# Fitting a helical minibinder to acetolactate synthase

A protein surface that mixes aromatic rings, charged side chains and exposed backbone poses a chemical problem. A binder must cover the nonpolar groups while leaving the polar ones with either water or a new partner. This site on acetolactate synthase from Paracoccaceae is such a surface, with hydrophobic strand residues bordered by arginines and glutamate-bearing loops. All structures and binding effects described here came from computation, and none was measured.

Target sequence, possibly one domain of the enzyme: MAVPSGQAVSLQDVIWNVPGPEGMTLRFRFLAPGIAPGGGVDFDTASADMQHLCDSFALPRIAAQGPHPEQVIISMSDVAVAFGEAAPEATQYFEAFRIEDGACIWEIY

Starting binder, 93 residues: SKEEKEDKEMAKEVAEVMKKSKSKEDGVAEMYEIASKVKDADKAIRFAKAILKKIAGDKKLLRIFAYLLKSKSIGGDNQVVDIVFEIKKLLKQ

A model of the two together, with the target as the first chain:
């Protein structure tokens, strides 16, 4: 998949209908070896890639699946990690988006 | 219970690290580094909650903690997002 940084990104899986604190959540989990220590992709760079993935990959698939979630989580890991398990040796980034008017709105902190 | 004992030990460790650190910001980073090495997902999340409780009144520390959570995720990925949303809520107050 193409992302702004040019790093290699592939889809690991999609977790549908996860209840979250602000409603139902859809989670797109990606593999991105470049975020590993020494890989050259830091969190700020990857954050822009995750915004792009929400807009270009997640939104079209949400539209195809029917009911819209209230939140989309885009995550990246340098190695595959089982959903819901701790992986202290893995590098894992995520960003959360609210879906509004067909756009992924970044949650500010 | 075992969990109650662990939680009290975590609270004591958080307080001790924050007391000994060169700055409050360093204390948050040091505590997070410890939490990030915990292999049990539920324990890691309880550790993160103990840190959050200690810093809940300081928006600068909350922003640092949110960045750490997103840039070096701990515990189960289904659990850590809840902590980040709680930080978002506290920052809006």

The starting binder met the target mainly through helices 4 and 5. On helix 4, Y67 and S71 lay against target F43, while K70 reached target F43, F94, E95 and Y109. On helix 5, V80, V81 and V84 gathered around target F94, flanked by salt bridges from binder D77 and K88. Each variant was built on and compared with the parent, meaning the best design at that point. Substitutions always refer to the binder.

## D40->S/K88->N

The pair D40->S/K88->N left predicted binding about the same and was not kept. Binder K88 had formed salt bridges with target E22 and E107; asparagine lost both but still rested against target Y109. In a binder loop, S40 grazed target A86, where D40 had made no consistent contact. The bridges may have added little, as is common for ion pairs exposed to water, although the two substitutions could have offset each other.

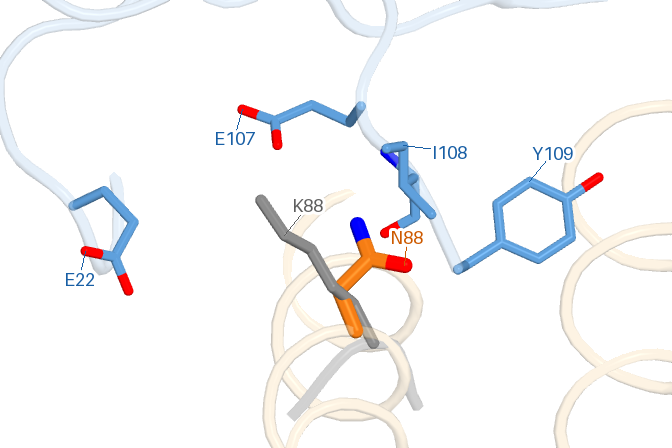
K88->N is shown with the old side chain in gray, the new one in orange, and target E22, E107, I108 and Y109 in blue. Only one of the repeated predictions is pictured each time, with dashes for its possible hydrogen bonds; a bond that most other predictions lack is treated as absent in the text.

## S73->G

S73->G made no appreciable difference in silico, so the parent stayed. This loop serine had lain against target Q92 and shared a backbone-to-backbone hydrogen bond with it. Glycine retained only a glancing contact, which suggests that those interactions were dispensable in this setting.

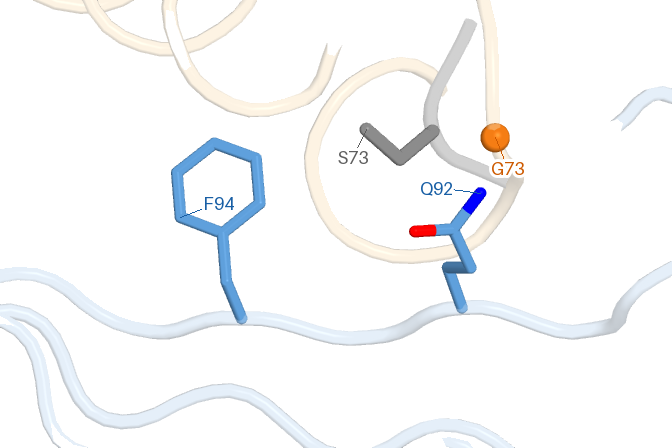
S73->G is shown beside target Q92 and F94.

## A41->M/S71->N

Predicted binding was weaker with A41->M/S71->N, and the pair was dropped. Binder N71 met target F43, as serine had. On helix 3, M41 added target E85 to alanine's faint contacts with target G84 and A86. Elsewhere, binder D77 lost its hydrogen bond to the backbone of target G84. The larger side chains may have disturbed the fit, but neither can be blamed individually.

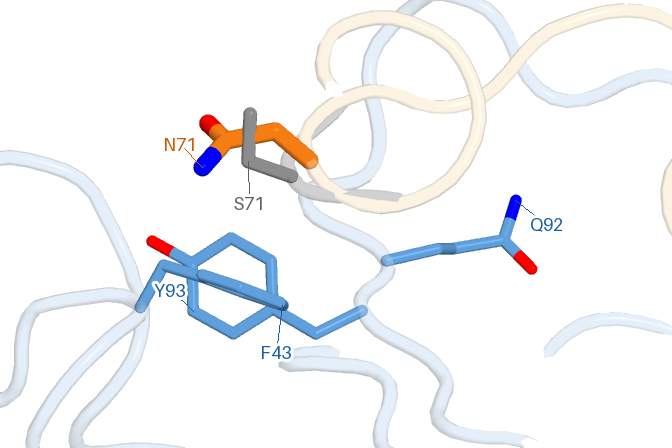
S71->N appears with target F43, Q92 and Y93.

## A41->E/K70->A

The variant A41->E/K70->A underperformed in silico and was set aside. Binder A70 preserved the backbone hydrogen bond to target F94 and the contacts with target F43 and F94, but no longer reached target E95 or Y109. The bond from binder D77 to target G84 also disappeared. Reduced side-chain coverage could explain the loss, as could placing the acidic E41 near target E85.

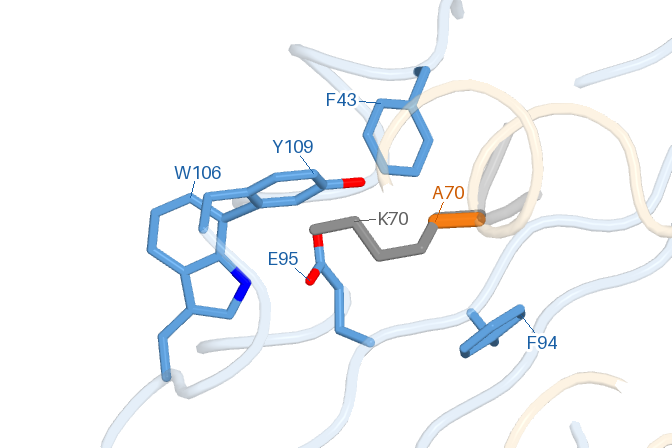
K70->A is drawn among target F43, F94, E95, W106 and Y109.

## S71->F

S71->F gave a predicted loss, and serine was retained. The new ring touched target Y93 as well as F43. However, binder R63 left target Y109, and binder S73 lost its backbone hydrogen bond with target Q92. A bulky group here probably shifted the neighboring binder residues, showing how a local contact can be gained at a cost to the overall fit.

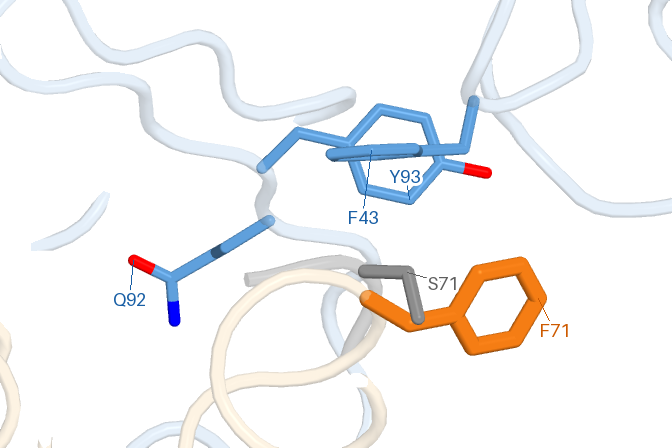
S71->F is shown next to target F43, Q92 and Y93.

## A41->V/N78->D

With A41->V/N78->D, predicted affinity was essentially unchanged, and neither substitution was adopted. Binder D78 kept asparagine's contact with target F83, while V41 made fuller contact than alanine had, at target E85 and A86. Binder S73 reached target F94 and binder G76 gained a backbone hydrogen bond with target E85, but binder D77 lost its bond to target G84. These rearrangements may have roughly cancelled.

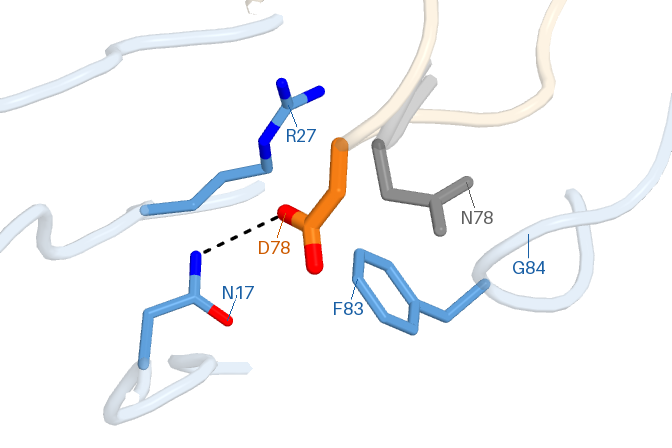
N78->D appears with target N17, R27, F83 and G84.

## V84->A

V84->A was predicted to boost binding, and this variant became the parent. Alanine on helix 5 touched the same target residues as valine, F94 and Y109. Binder D77 gained packing against target R27, while binder R63 and V81 lost contact with target Y109 and F94, respectively. The contacts alone do not explain the gain. One possibility is that the smaller side chain, which also favors helices more than valine does, let helix 5 settle more comfortably.

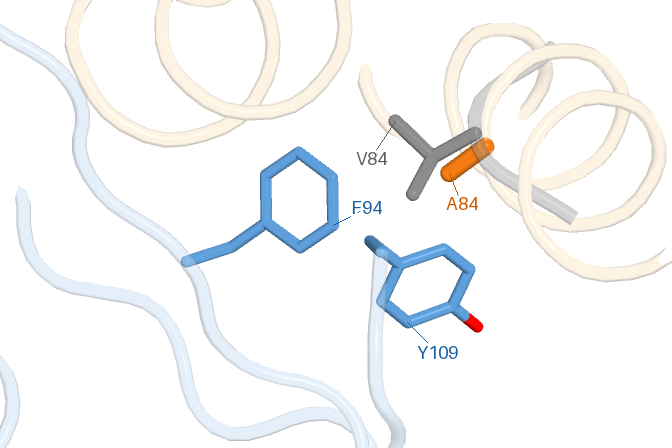
V84->A is shown with target F94 and Y109.

## K70->G

K70->G was expected to reduce affinity and was not carried forward. Glycine kept the backbone hydrogen bond with target F94 but gave up the packing against target F43, F94, E95 and Y109, along with the salt bridge to E95. A new hydrogen bond from binder Y67 to target D44 did not compensate. Lost packing is a likely cause, and glycine's flexibility may also have loosened helix 4.

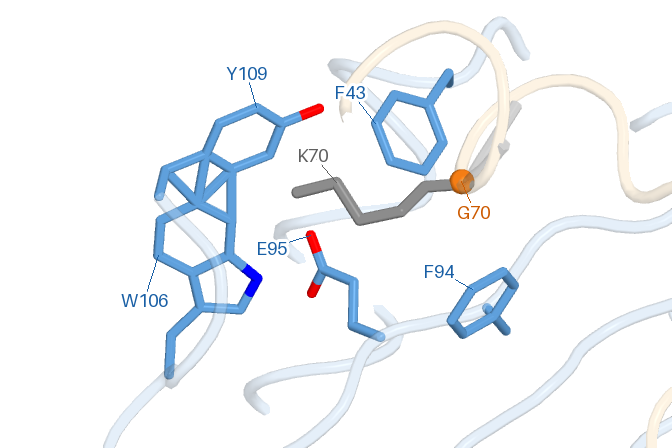
K70->G is drawn with target F43, F94, E95, W106 and Y109.

## K70->I/G75->L

A large predicted loss followed K70->I/G75->L, so the parent stood. The binder could not be placed reliably on the target, leaving no new contacts to interpret. Isoleucine branches close to the backbone and may have fitted poorly where lysine had run past target F43 and F94. Alternatively, leucine may have distorted the binder loop in which G75 had skimmed target E85 and A86.

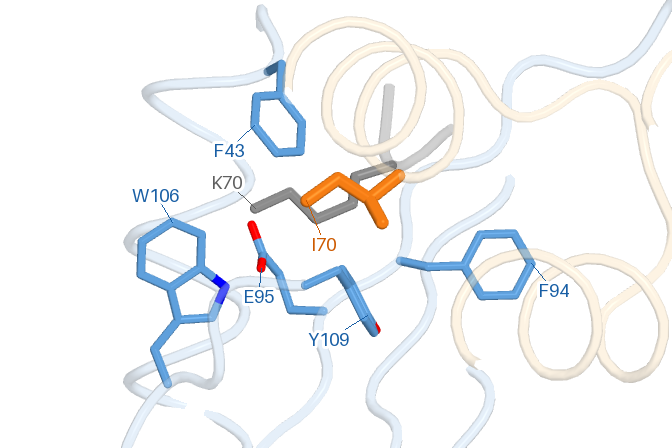
K70->I is shown with target F43, F94, E95, W106 and Y109.

## G76->T/D77->E

G76->T/D77->E outperformed the parent in silico, and both substitutions joined A84 in the new parent. Binder T76 settled against target G84, E85 and A86, which glycine had only brushed. Binder E77 kept the salt bridge to target R29 and the contact with target F83, but shed aspartate's links to target R27 and G84.

Farther away, binder Y67 gained a hydrogen bond to target D44, and binder K70 gained one to the backbone of target I108, while binder A66 and K70 lost contact with target Y109. Better coverage of the target loop is a plausible explanation, although neither substitution was tested alone.

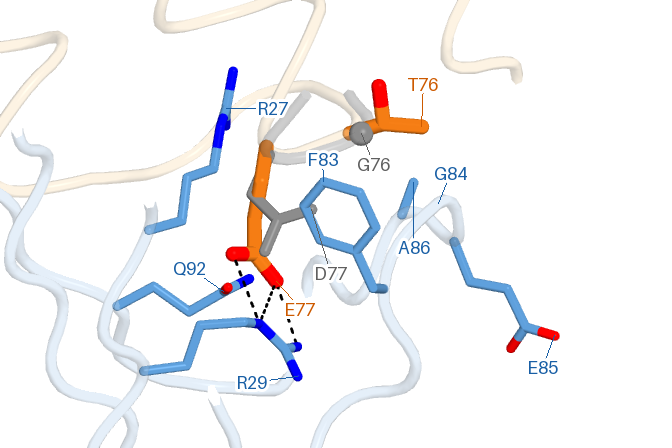
G76->T/D77->E appears with target R27, R29, F83, G84, E85, A86 and Q92.

## A48->G/S73->N

Predicted binding was stronger with A48->G/S73->N, which became the parent. Position 48 on binder helix 3 had no persistent target contact before or after, and binder N73 lay against target Q92 just as serine had. The contacts therefore offer no explanation, nor do they show which substitution mattered.

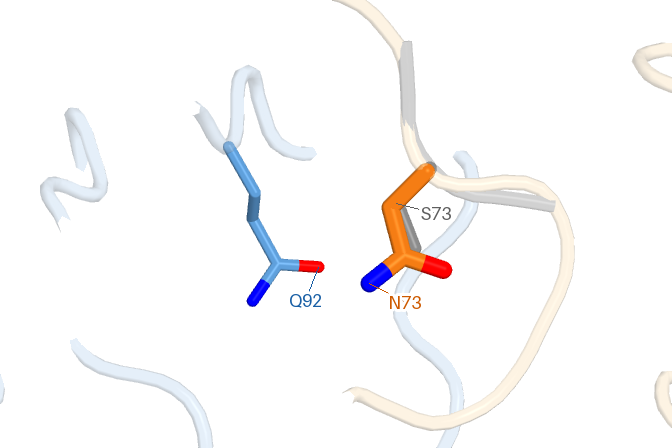
S73->N is shown beside target Q92.

## V80->S

V80->S was neutral in silico, and valine stayed. Serine reduced the contact with target F94 to a light touch. Meanwhile, binder K39 reached target P88, and binder K72 formed hydrogen bonds to the backbone of target P88 and A90. These additions may have balanced the lost hydrophobic contact, or that contact may have been worth little.

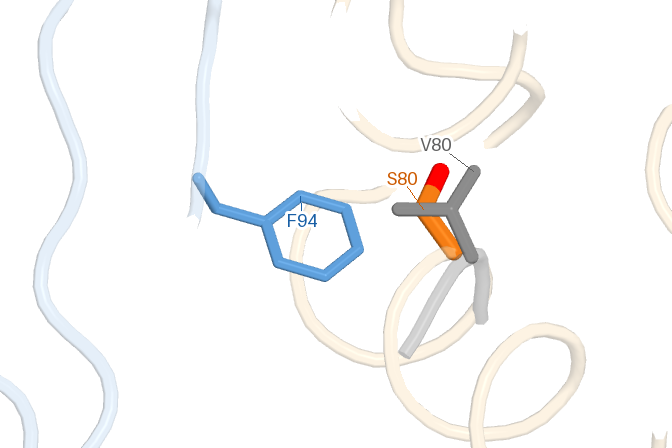
V80->S is drawn next to target F94.

## A84->Q

A84->Q was predicted to diminish binding sharply, so alanine was kept. Alanine had fitted against target F94 and I108, whereas glutamine retained only F94. Binder K70 lost its hydrogen bond to target I108, and binder Y67 and V81 lost packing against target D44 and F94, respectively. New contacts from binder V81 to target P21 and from binder L91 to target Y109 did not make up for this. Together with the valine comparison, the result suggests a tight space best filled by a small nonpolar group.

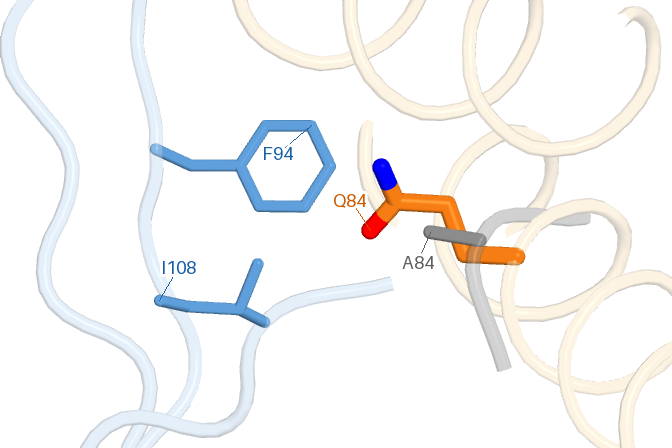
A84->Q appears with target F94 and I108.

## E3->K

The charge reversal E3->K had no clear effect on predicted binding and was not adopted. Neither side chain at this helix 1 position made lasting contact with the target, which probably explains the indifference.

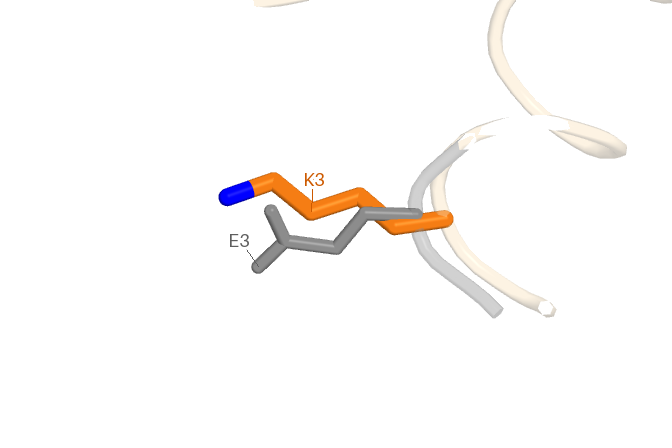
E3->K is shown with no target residue close enough to be drawn.

## D82->S

Computed affinity held steady with D82->S, leaving the parent in place. Aspartate on helix 5 had only grazed target P21, and serine made no regular contact. The position appeared peripheral despite belonging to an interface helix.

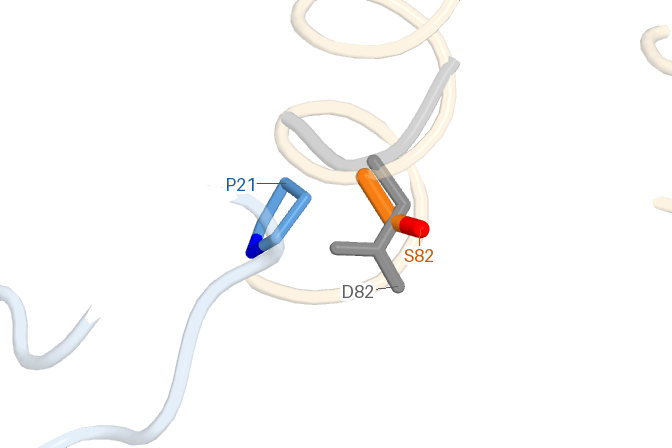
D82->S is shown with target P21.

## L69->V

L69->V performed about as well as the parent in silico and was not retained. Both side chains made only marginal contact with target F94. Hydrogen bonds appeared from binder K72 to the backbone of target P88 and A90, and from binder N73 to target Q92. Such bonds replace ones made with water, which may be why they brought no evident benefit.

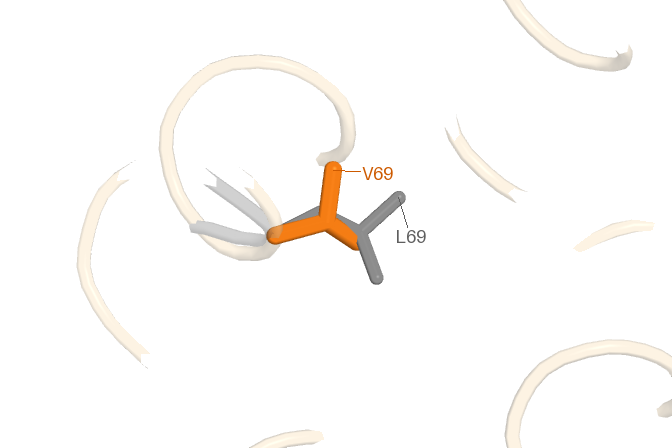
L69->V appears without target residues, none being close enough to be drawn.

## K70->E

K70->E produced neither a predicted gain nor a loss, and lysine remained. Glutamate preserved the packing against target F43 and F94 and the backbone hydrogen bond with F94. It replaced the salt bridge to target E95 with a close approach of like charges, and exchanged the links to target I108 for packing and a hydrogen bond with target Y109.

Binder A66 and Y67 also engaged target Y109 and binder K72 bonded to target P88, while binder N78 lost a hydrogen bond to target R27. Set beside the other variants at position 70, this suggests that a long side chain, unbranched near the backbone, mattered more than positive charge, though the new contacts may have masked some repulsion.

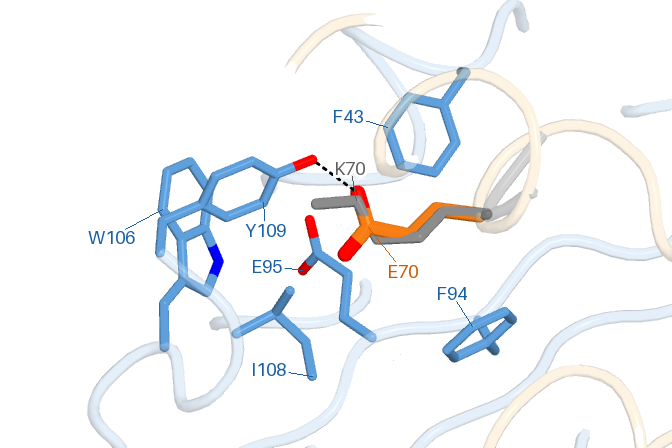
K70->E is drawn among target F43, F94, E95, W106, I108 and Y109.

## Y67->N

Predicted binding was far weaker with Y67->N, and the variant was discarded. Tyrosine had covered target F43 and D44 and formed a hydrogen bond to D44. Asparagine lost all of this and merely skimmed target Y109. New hydrogen bonds from binder K72 and N73 to target P88 and Q92, respectively, did not rescue it. The short amide presumably could not replace a ring that offered both a broad surface and a far-reaching hydroxyl.

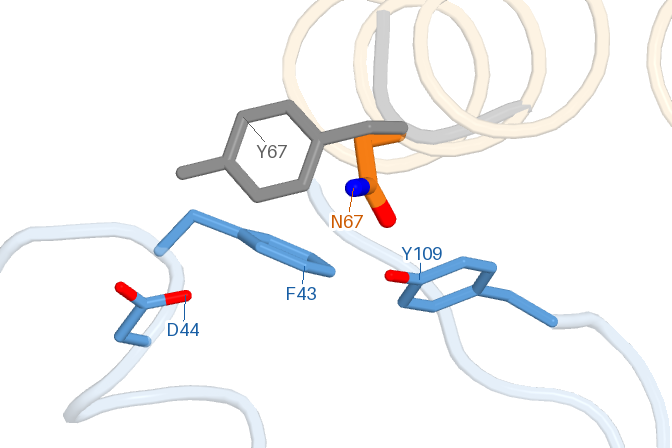
Y67->N is shown with target F43, D44 and Y109.

## The final design

The best design carried A48->G/S73->N/G76->T/D77->E/V84->A and far outperformed the starting binder in silico. Its interface was predicted with confidence.

Final sequence: SKEEKEDKEMAKEVAEVMKKSKSKEDGVAEMYEIASKVKDADKAIRFGKAILKKIAGDKKLLRIFAYLLKSKNIGTENQVVDIAFEIKKLLKQ

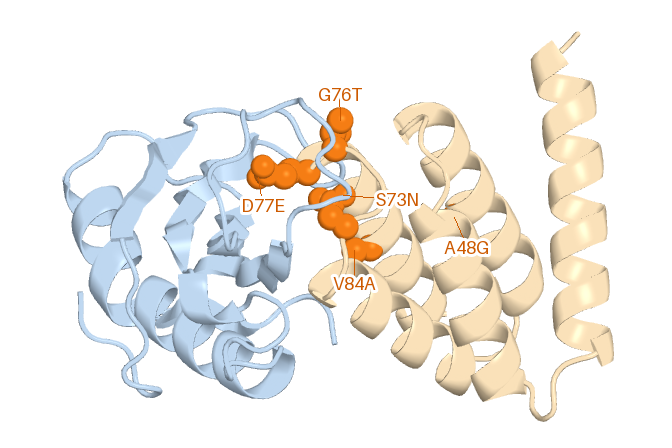
The whole final complex is shown with the target in pale blue, the binder in pale orange, and the side chains that differ from the start as orange spheres.

## What this target wants from a binder

The predictions favored close coverage of target F43 and F94. On binder helix 4, that meant tyrosine at 67, spanning target F43 and D44, and a small residue such as serine at 71. Position 70 supplied a backbone hydrogen bond to target F94 and did best with a long side chain, either lysine or glutamate. On helix 5, alanine was preferred at 84, against target F94 and I108. Binder V81 and F85 extended the nonpolar face toward target I73 and A96, although neither was varied.

Around this center, the predictions favored binder T76 and E77 as a pair, with threonine against the target loop from G84 to A86 and glutamate bridging to target R29. Binder G48 and N73 were also favored together, for reasons the contacts did not reveal. Binder positions 3, 69, 80 and 82 tolerated the substitutions tried, as did 78 and 88 within pairs.

The predictions argued against a short polar residue at binder position 67, glycine at 70, and bulk at 71 or 84. Alanine or isoleucine at 70 and leucine at 75 were also suspect, though each was tested only in a pair. Extra hydrogen bonds at the rim were not enough to improve predicted binding, which appeared to depend more on side chains of suitable size and shape at the center.